Antibody variants against an FeS cluster biogenesis protein

Our starting design is an antibody Fv set against an FeS cluster biogenesis domain-containing protein from Clostridiaceae. Every structure and every effect on binding here is computed, not measured.

The target: MNITIEDKALSYAREKEGDFVVRTISAPGGCFSMDVREITVEFIKDFKVNEKIFNSYSYKEINVFIEKGLEIKDDEVLIYQKAKLPFIGERFGSKGVSVKYL

The starting design: VH: EVQLVQSGAEVKKPGSSVKVSCKASGGTLRGYGFSWVRQAPGQGLEWMGGIKLGLGTINYAQKFQGRVTITADESTSTAYMELSSLRSEDTAVYYCARAVRNKSYSPASWGQGTLVTVSS VL: NFMLTQPHSVSESPGKTVTISCTRSSGSIVIELVYWYQQRPGSAPTTVIYMTFKRPSGVPDRFSGSIDSSSNSASLTISGLKTEDEADYYCQSSDSSRNVVVFGGGTKLTVL

The two are predicted to dock like this:
């Protein structure tokens, strides 16, 4: 597994002294309430990792925790900083990670 | 404000093993990286290896691979380093150190050190 | 592995400024983090700079870290030198891709 953190996200994580968590959330998928699993990337300063749920990786002394069971394209993951939105704070995304459907 | 308290000095014979303990107080081991660093008399600091607790990750410096074993007991907040097949050049002060919360091996808090003397 | 090279010794008068260099033989000093440790005689090391530029709580702001990318080096600068600053100083960095830690050879600071 090759983990990379974009320079902006890396600088943020070093300054704030926290880690990235890549996991899924459920979101409404339509008028019939069929849930859709989405990938999120969160920055968390004191994430209490559960090894049964997450795989742990690091890049330049910053940890990246990735929920087990996700698909990894070409064994590569990129963490990046999204554009800032008013009143929401810092946002992050990933490339190379997708939900595995049955 | 974590305090790292190490076990007392030891005198060992060549060919034997030593196990040094490092107890954390005022804090927890879980979620931190711990390193073992030694210093021979009059010499510099030398990294031996480390453990990332909660993750189960262990890494050893190549020089010590096969002779060093690093473990931890989270229930007692204690880390351990065992060095086998001791030689006279293993005479040193052995330090434990806890990294910052970003789960690296780079020391932030240091134990007081444990002198291990290897002589016949 | 890479090496971190420090001068064997430096000296300077009280009240003056000293800079201790730490040169990395391979890999980037800018990309990997640098740590600085102070060790007084007979004592365990203490951290004076972490994550290249940051000071732990209780470390005076006269201690600072810097990077020179052109020489692939880091520096510890101590201004307003005090006799209590007389100690050995070690830099440390990592090869994060191999999960290894490397210390510099150490620098003996004498305050005249």
């Amino acid at each position: 597994m090759n983990i990379t953190i974009e320079d902006k996200a890396l600088s943020y994580a070093r300054e704030k002294e926290g880690d990235f968590v890549v996991r899924t959330i459920s979101a409404p998928g339509g008028c019939f309430s069929m849930d859709v699993r989405e990938i999120t990337v969160e920055f968390i300063k004191d994430f209490k990792v559960n090894e049964k749920i997450f795989n742990s990786y690091s890049y330049k002394e910053i940890n990246v925790f990735i929920e087990k069971g996700l698909e990894i394209k070409d064994d590569e993951v990129l963490i990046y900083q999204k554009a800032k939105l008013p009143f929401i704070g810092e946002r992050f995304g990933s490339k190379g990670v997708s939900v595995k459907y049955l | 404000e974590v305090q790292l308290v190490q076990s007392g000095a030891e005198v060992k014979k060549p060919g034997s093993s030593v196990k040094v303990s490092c107890k954390a107080s005022g804090g927890t081991l879980r979620g931190y990286g711990f390193s073992w660093v030694r210093q021979a008399p009059g010499q510099g600091l030398e990294w031996m290896g480390g453990i990332k607790l909660g993750l189960g990750t262990i890494n050893y410096a190549q020089k010590f691979q096969g002779r060093v074993t690093i473990t931890a007991d989270e229930s007692t907040s204690t880390a351990y380093m065992e060095l086998s097949s001791l030689r006279s050049e293993d005479t040193a002060v052995y330090y434990c150190a806890r990294a910052v919360r970003n789960k690296s091996y780079s020391p932030a808090s240091w134990g007081q050190g444990t002198l291990v003397t290897v002589s016949s | 592995n890479f090496m971190l090279t420090q001068p064997h010794s430096v000296s300077e008068s009280p009240g003056k400024t000293v800079t201790i260099s730490c040169t990395r033989s391979s890999g980037s000093i800018v990309i990997e983090l640098v740590y600085w440790y102070q060790q007084r005689p007979g004592s365990a090391p203490t951290t004076v700079i972490y994550m290249t530029f940051k000071r732990p709580s209780g470390v005076p702001d006269r201690f600072s870290g810097s990077i020179d990318s052109s020489s692939n080096s880091a520096s510890l600068t101590i201004s307003g030198l005090k006799t209590e600053d007389e100690a050995d100083y070690y830099c440390q960095s990592s090869d994060s891709s191999r999960n290894v830690v490397v210390f510099g050879g150490g620098t003996k600071l004498t305050v005249l």

Residues are numbered sequentially along each chain, not by an antibody scheme, and binder residues are marked heavy or light.

The light chain meets target R14 and E15 in a helix, the nearby loop residue E17, and a second loop carrying K60 and E61. The heavy chain's CDR-H3 also reaches target E61, along with N63, K45 and D46, while its CDR-H2 rests on a strand at target S56. Each round makes one mutation in the incumbent, the best design so far, and is judged against it.

Q: What does heavy K103S, in CDR-H3, do?

A: Predicted affinity increases greatly, and the variant becomes the incumbent. The lysine only grazes target N63, whereas serine sits against target E61 and hydrogen-bonds to its backbone. A short polar side chain seems to fit this close approach. Among the changes elsewhere, heavy R101 trades a salt bridge with target D46 for a hydrogen bond to the backbone of target G18.

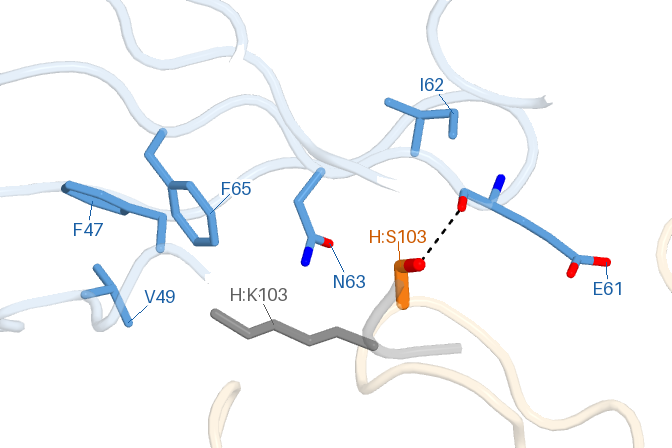
Heavy K103S, with the old side chain in gray, the new one in orange, and target residues including E61, I62 and N63 in blue. Here and below, any dashes link polar atoms that lie close in one sampled model; some don't hold up in repeat predictions, and the text doesn't count them.

Q: How does light S96Q fare in CDR-L3?

A: It decreases predicted affinity, so serine stays. Serine just brushes target K60, while glutamine lies against K60 and E61 and hydrogen-bonds to the latter. However, light E32 loses its packing against target K60, so the longer side chain may gain contacts at a neighbour's expense.

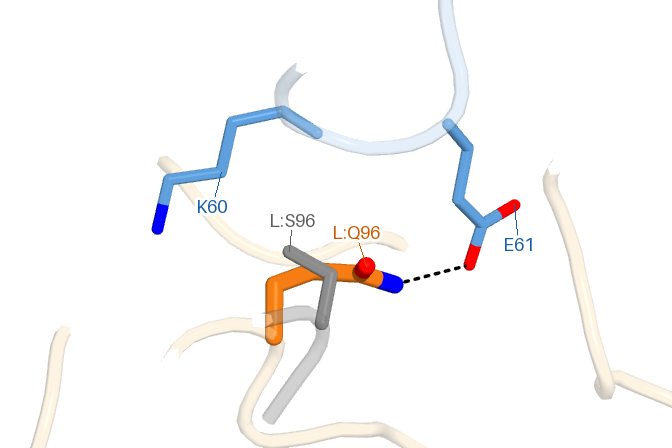
Light S96Q beside target K60 and E61.

Q: What follows from light L33S, in CDR-L1?

A: A large decrease in predicted affinity. Leucine rests against target R14 and E61, and with serine the antibody cannot be placed reliably on the target. Even charged residues have hydrocarbon stretches, and leucine probably covers these in a way serine cannot.

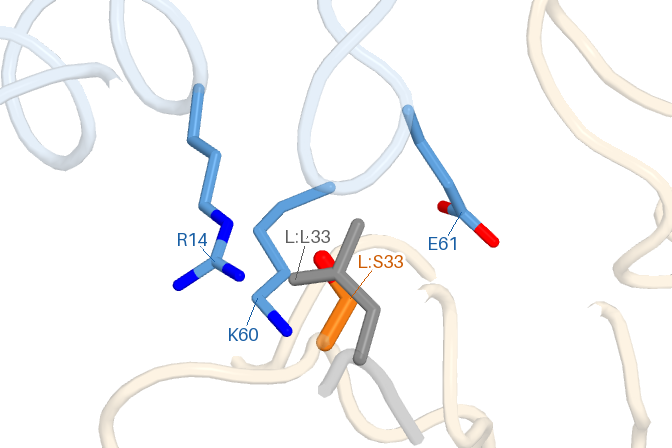
Light L33S with target R14, K60 and E61.

Q: And one position earlier, light E32T?

A: Predicted affinity decreases sharply. The glutamate lies along target K60 and forms a salt bridge with it, though it also sits near the like charge of target E61. Threonine has neither that reach nor that charge, but its complex is too uncertain to show which matters.

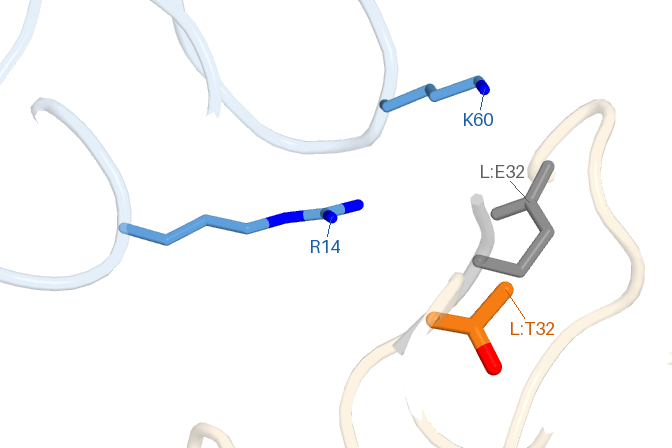
Light E32T near target R14 and K60.

Q: What about light E32G at the same site?

A: Here too predicted affinity decreases greatly, and no dependable pose emerges. Glycine removes the side chain that meets target K60 and loosens the backbone. Threonine's branching is therefore unlikely to be the whole explanation for the previous round: glutamate itself appears to contribute.

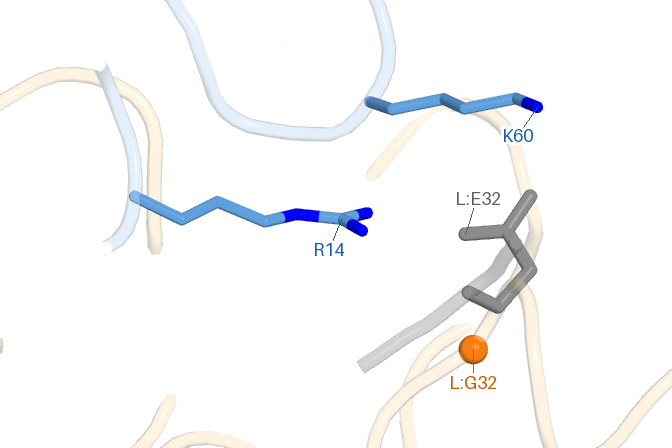
Light E32G near target R14 and K60.

Q: What is the effect of light Y50F, a framework mutation?

A: Predicted affinity decreases. Tyrosine leans on target E17 and hydrogen-bonds to it, while phenylalanine, lacking only the hydroxyl, keeps no lasting contact. Light M51 also lets go of target E17, and light K54 of the backbone of target R14. Despite new heavy-chain contacts in the variant, the hydroxyl seems important for holding this patch together.

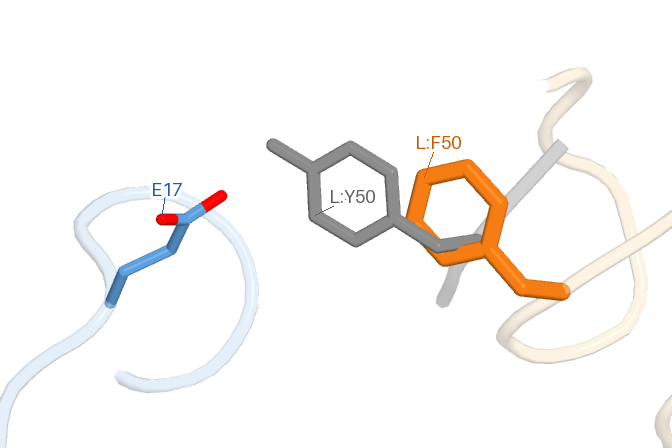
Light Y50F with target E17.

Q: Back in CDR-H3, what happens with heavy S104Y?

A: The mutation decreases predicted affinity. Serine nestles against target E61 and hydrogen-bonds to it, but tyrosine only skims target S58 and E61. Neighbouring heavy S103 loses its hold on that glutamate as well. Tyrosine still offers a hydroxyl, but the ring presumably carries it too far out.

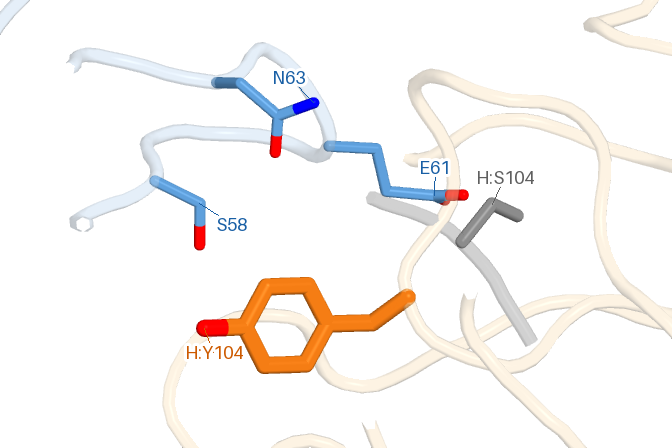
Heavy S104Y among target S58, E61 and N63.

Q: How does light S96G compare with the incumbent?

A: Its predicted affinity decreases steeply. Serine and glycine both make only glancing contact with target K60, so the contacts do not explain the loss. Glycine may leave the loop too flexible.

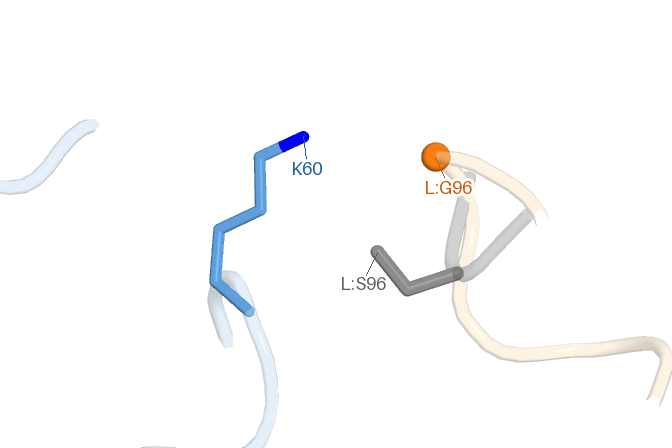
Light S96G near target K60, with the old binder laid onto the new pose.

Q: Turning to CDR-L2, what does light K54N do?

A: It brings a large decrease in predicted affinity. Lysine hydrogen-bonds to the backbone of target R14 and E15, lies against E15 and E17, and forms a salt bridge with E17. The asparagine variant has no trustworthy placement, plausibly because a shorter, neutral side chain cannot serve both the helix backbone and the acid beyond it.

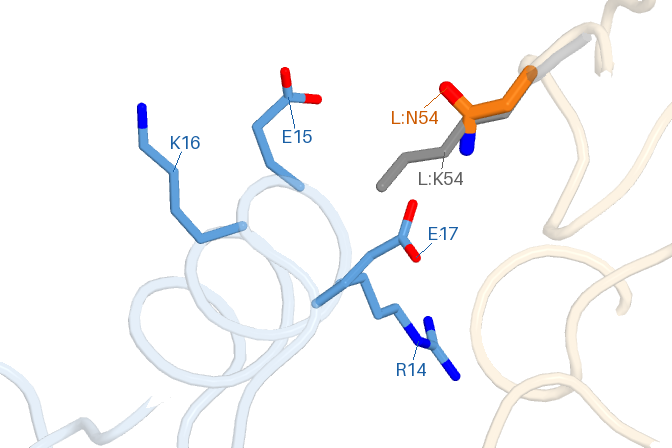
Light K54N, laid onto the earlier design's pose, with target R14, E15, K16 and E17.

Q: Heavy S103T adds a single methyl group. What is the result?

A: Predicted affinity decreases, and serine is retained. Both residues touch target E61 and hydrogen-bond to its backbone, so the local contacts offer no explanation. Farther off, heavy R30 loses a salt bridge with target E51, which may mean that the extra bulk shifts the heavy chain.

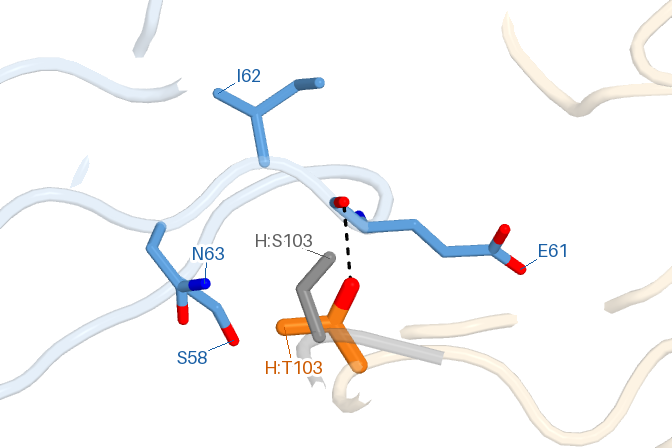
Heavy S103T with target S58, E61, I62 and N63.

Q: What comes of light I31D, in CDR-L1?

A: Predicted affinity increases, making this the new incumbent. Both residues hydrogen-bond to target R14 through their own backbone, and aspartate replaces isoleucine's packing against target K60 with another such bond. Light Y35 gains packing against target E61, while light E32 loses its salt bridge with target K60. The loop may be settling more favorably, and that bridge is apparently dispensable here.

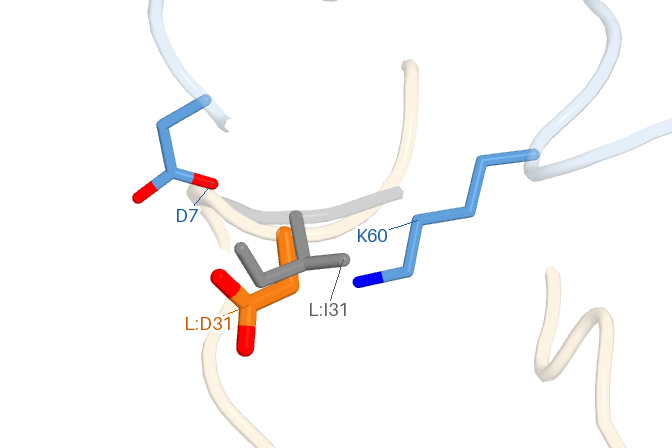
Light I31D with target D7 and K60.

Q: What about heavy S106R, farther along CDR-H3?

A: Predicted affinity decreases greatly. Serine scarcely reaches target E61, and although arginine could in principle pair with that acid, the variant yields no reliable complex. There may be too little room for so large a side chain.

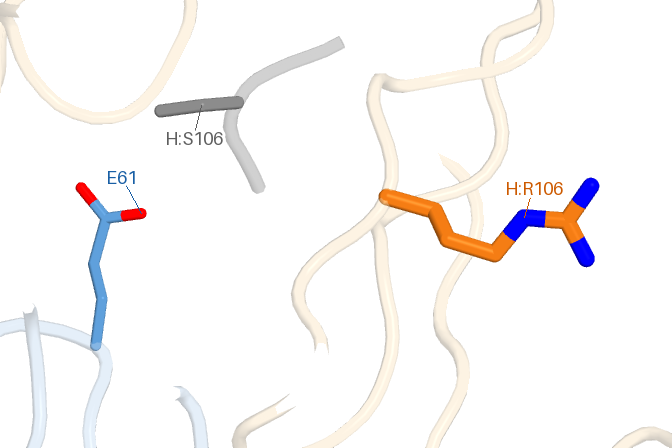
Heavy S106R, laid onto the earlier design's pose, with target E61.

Q: How does the design respond to light M51Y, in CDR-L2?

A: Predicted affinity is essentially unchanged, and the incumbent keeps methionine. Tyrosine covers the same target residues, R14 and E17, suggesting that either a flexible chain or a ring can supply the packing here.

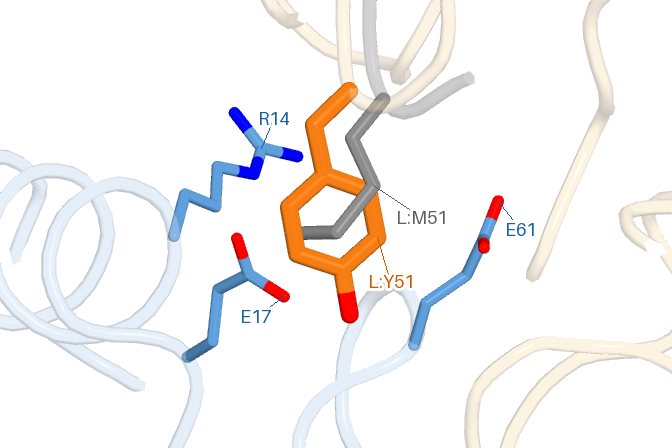
Light M51Y with target R14, E17 and E61.

Q: Over in CDR-H2, what does heavy G54L do?

A: It increases predicted affinity and is carried forward. Glycine hardly meets target S56, whereas leucine fits against V49, E51, S56 and F65. The likely gain is buried nonpolar surface, with valine and phenylalanine making natural partners for leucine. Light Y35 gives up its packing against target E61.

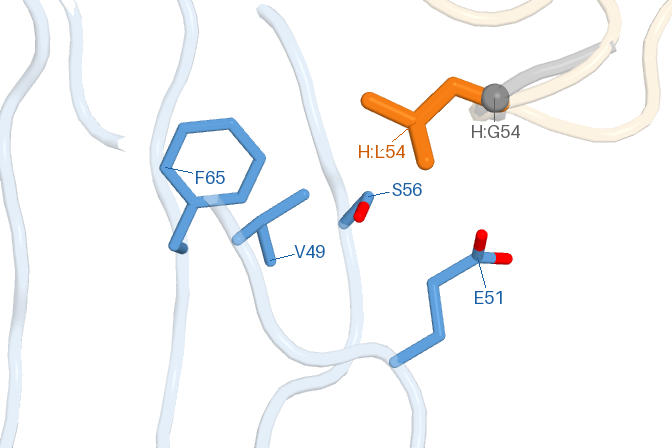
Heavy G54L among target V49, E51, S56 and F65.

Q: What happens when light V30D puts another acid in CDR-L1?

A: Predicted affinity holds about level, so valine stays. Each residue has only marginal contact with target R14, and aspartate forms no salt bridge with it. This position seems too peripheral for the charge to count.

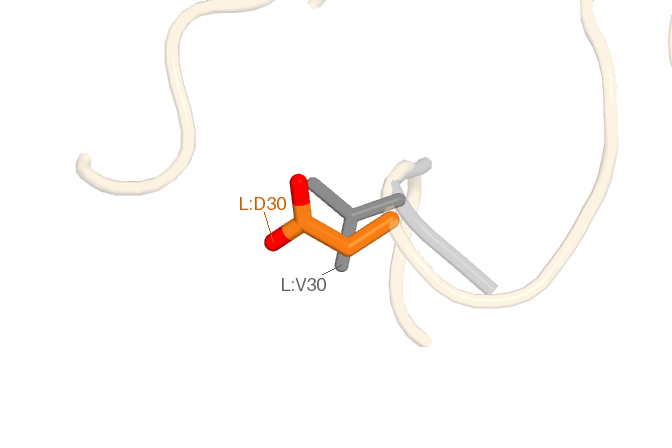
Light V30D, with no target residue close enough to be drawn.

Q: And next door, light D31W?

A: There is no appreciable change in predicted affinity, and aspartate remains. In this incumbent its contact is the hydrogen bond from its backbone to target R14, which tryptophan preserves. Light E32 also regains its salt bridge with target K60 in the variant. Since such different side chains do about equally well, negative charge alone is unlikely to explain the earlier gain over isoleucine.

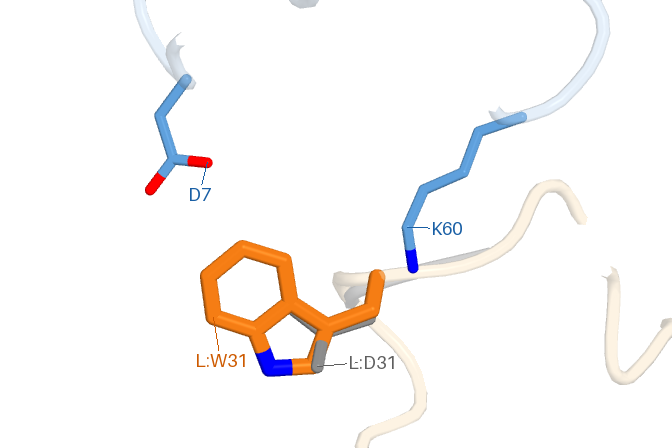
Light D31W with target D7 and K60.

Q: Where does heavy S104G leave us?

A: With a large decrease in predicted affinity. Glycine loses serine's hydrogen bond and close fit to target E61, leaving only a faint touch. Taken with the tyrosine result, this suggests that the site needs a hydroxyl held close to the backbone.

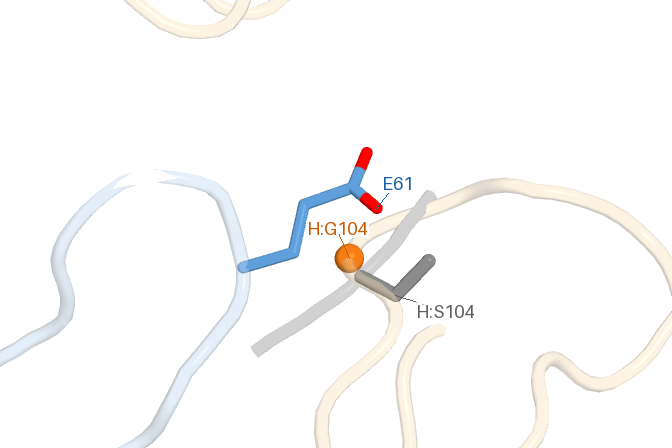
Heavy S104G beside target E61.

Q: What does light S96K do in CDR-L3?

A: Predicted affinity decreases sharply. Serine now rests against target K60, whereas lysine finds no stable partner, and a new salt bridge from light D31 to target K60 does not compensate. Repulsion between the lysines may contribute, but glutamine and glycine also lose here, which points more generally to serine's size and its effect on loop shape.

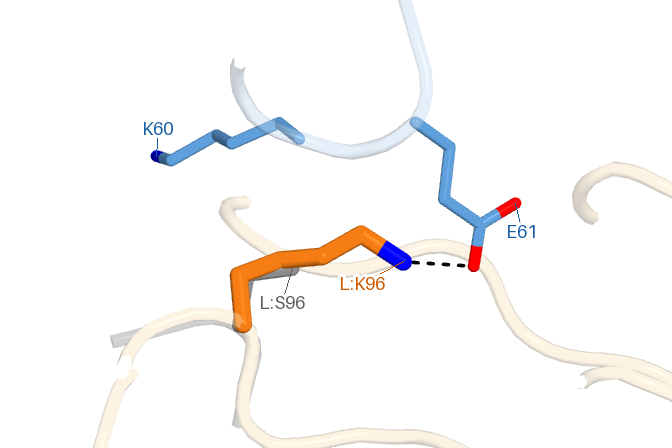
Light S96K beside target K60 and E61.

The best design of the series carries heavy G54L/K103S and light I31D, and its predicted affinity is far above that of the start.

Its sequence: VH: EVQLVQSGAEVKKPGSSVKVSCKASGGTLRGYGFSWVRQAPGQGLEWMGGIKLLLGTINYAQKFQGRVTITADESTSTAYMELSSLRSEDTAVYYCARAVRNSSYSPASWGQGTLVTVSS VL: NFMLTQPHSVSESPGKTVTISCTRSSGSIVDELVYWYQQRPGSAPTTVIYMTFKRPSGVPDRFSGSIDSSSNSASLTISGLKTEDEADYYCQSSDSSRNVVVFGGGTKLTVL

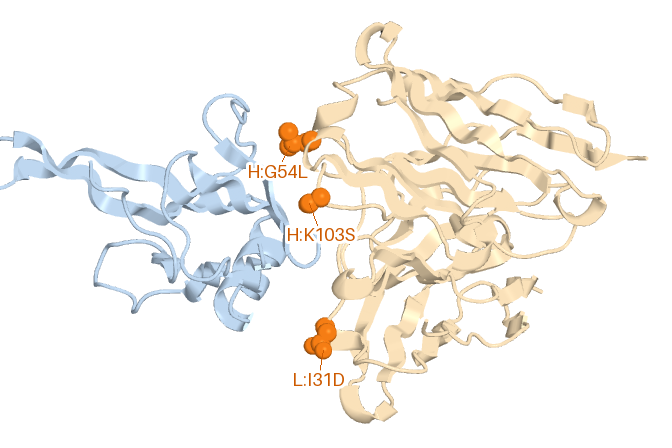
The whole final complex, with the target in pale blue, the binder in pale orange, and side chains that differ from the start as orange spheres.

Around target E61 and N63, the predictions favor small hydrogen-bonding side chains, namely serine at heavy 103 and 104, with heavy N102 and light Y35 adding further bonds. Light L33 supplies nonpolar packing between target E61 and R14. At the helix end and target E17, they favor the long positive side chain of light K54 and the hydroxyl of light Y50, with either methionine or tyrosine at light 51. The patch at target V49 and F65 prefers leucine to glycine at heavy 54. Near target K60, glutamate is favored at light 32 and serine at light 96, while light 31, which bonds through its backbone, accepts aspartate or tryptophan.

The predictions argue against enlarging the serines at heavy 103, 104 and 106 or light 96, against glycine at heavy 104 or light 96, and against shortening light E32, L33 or K54. They favor added bulk where a nonpolar patch lies open, and compact polar side chains where the antibody already sits close to target K60 and E61.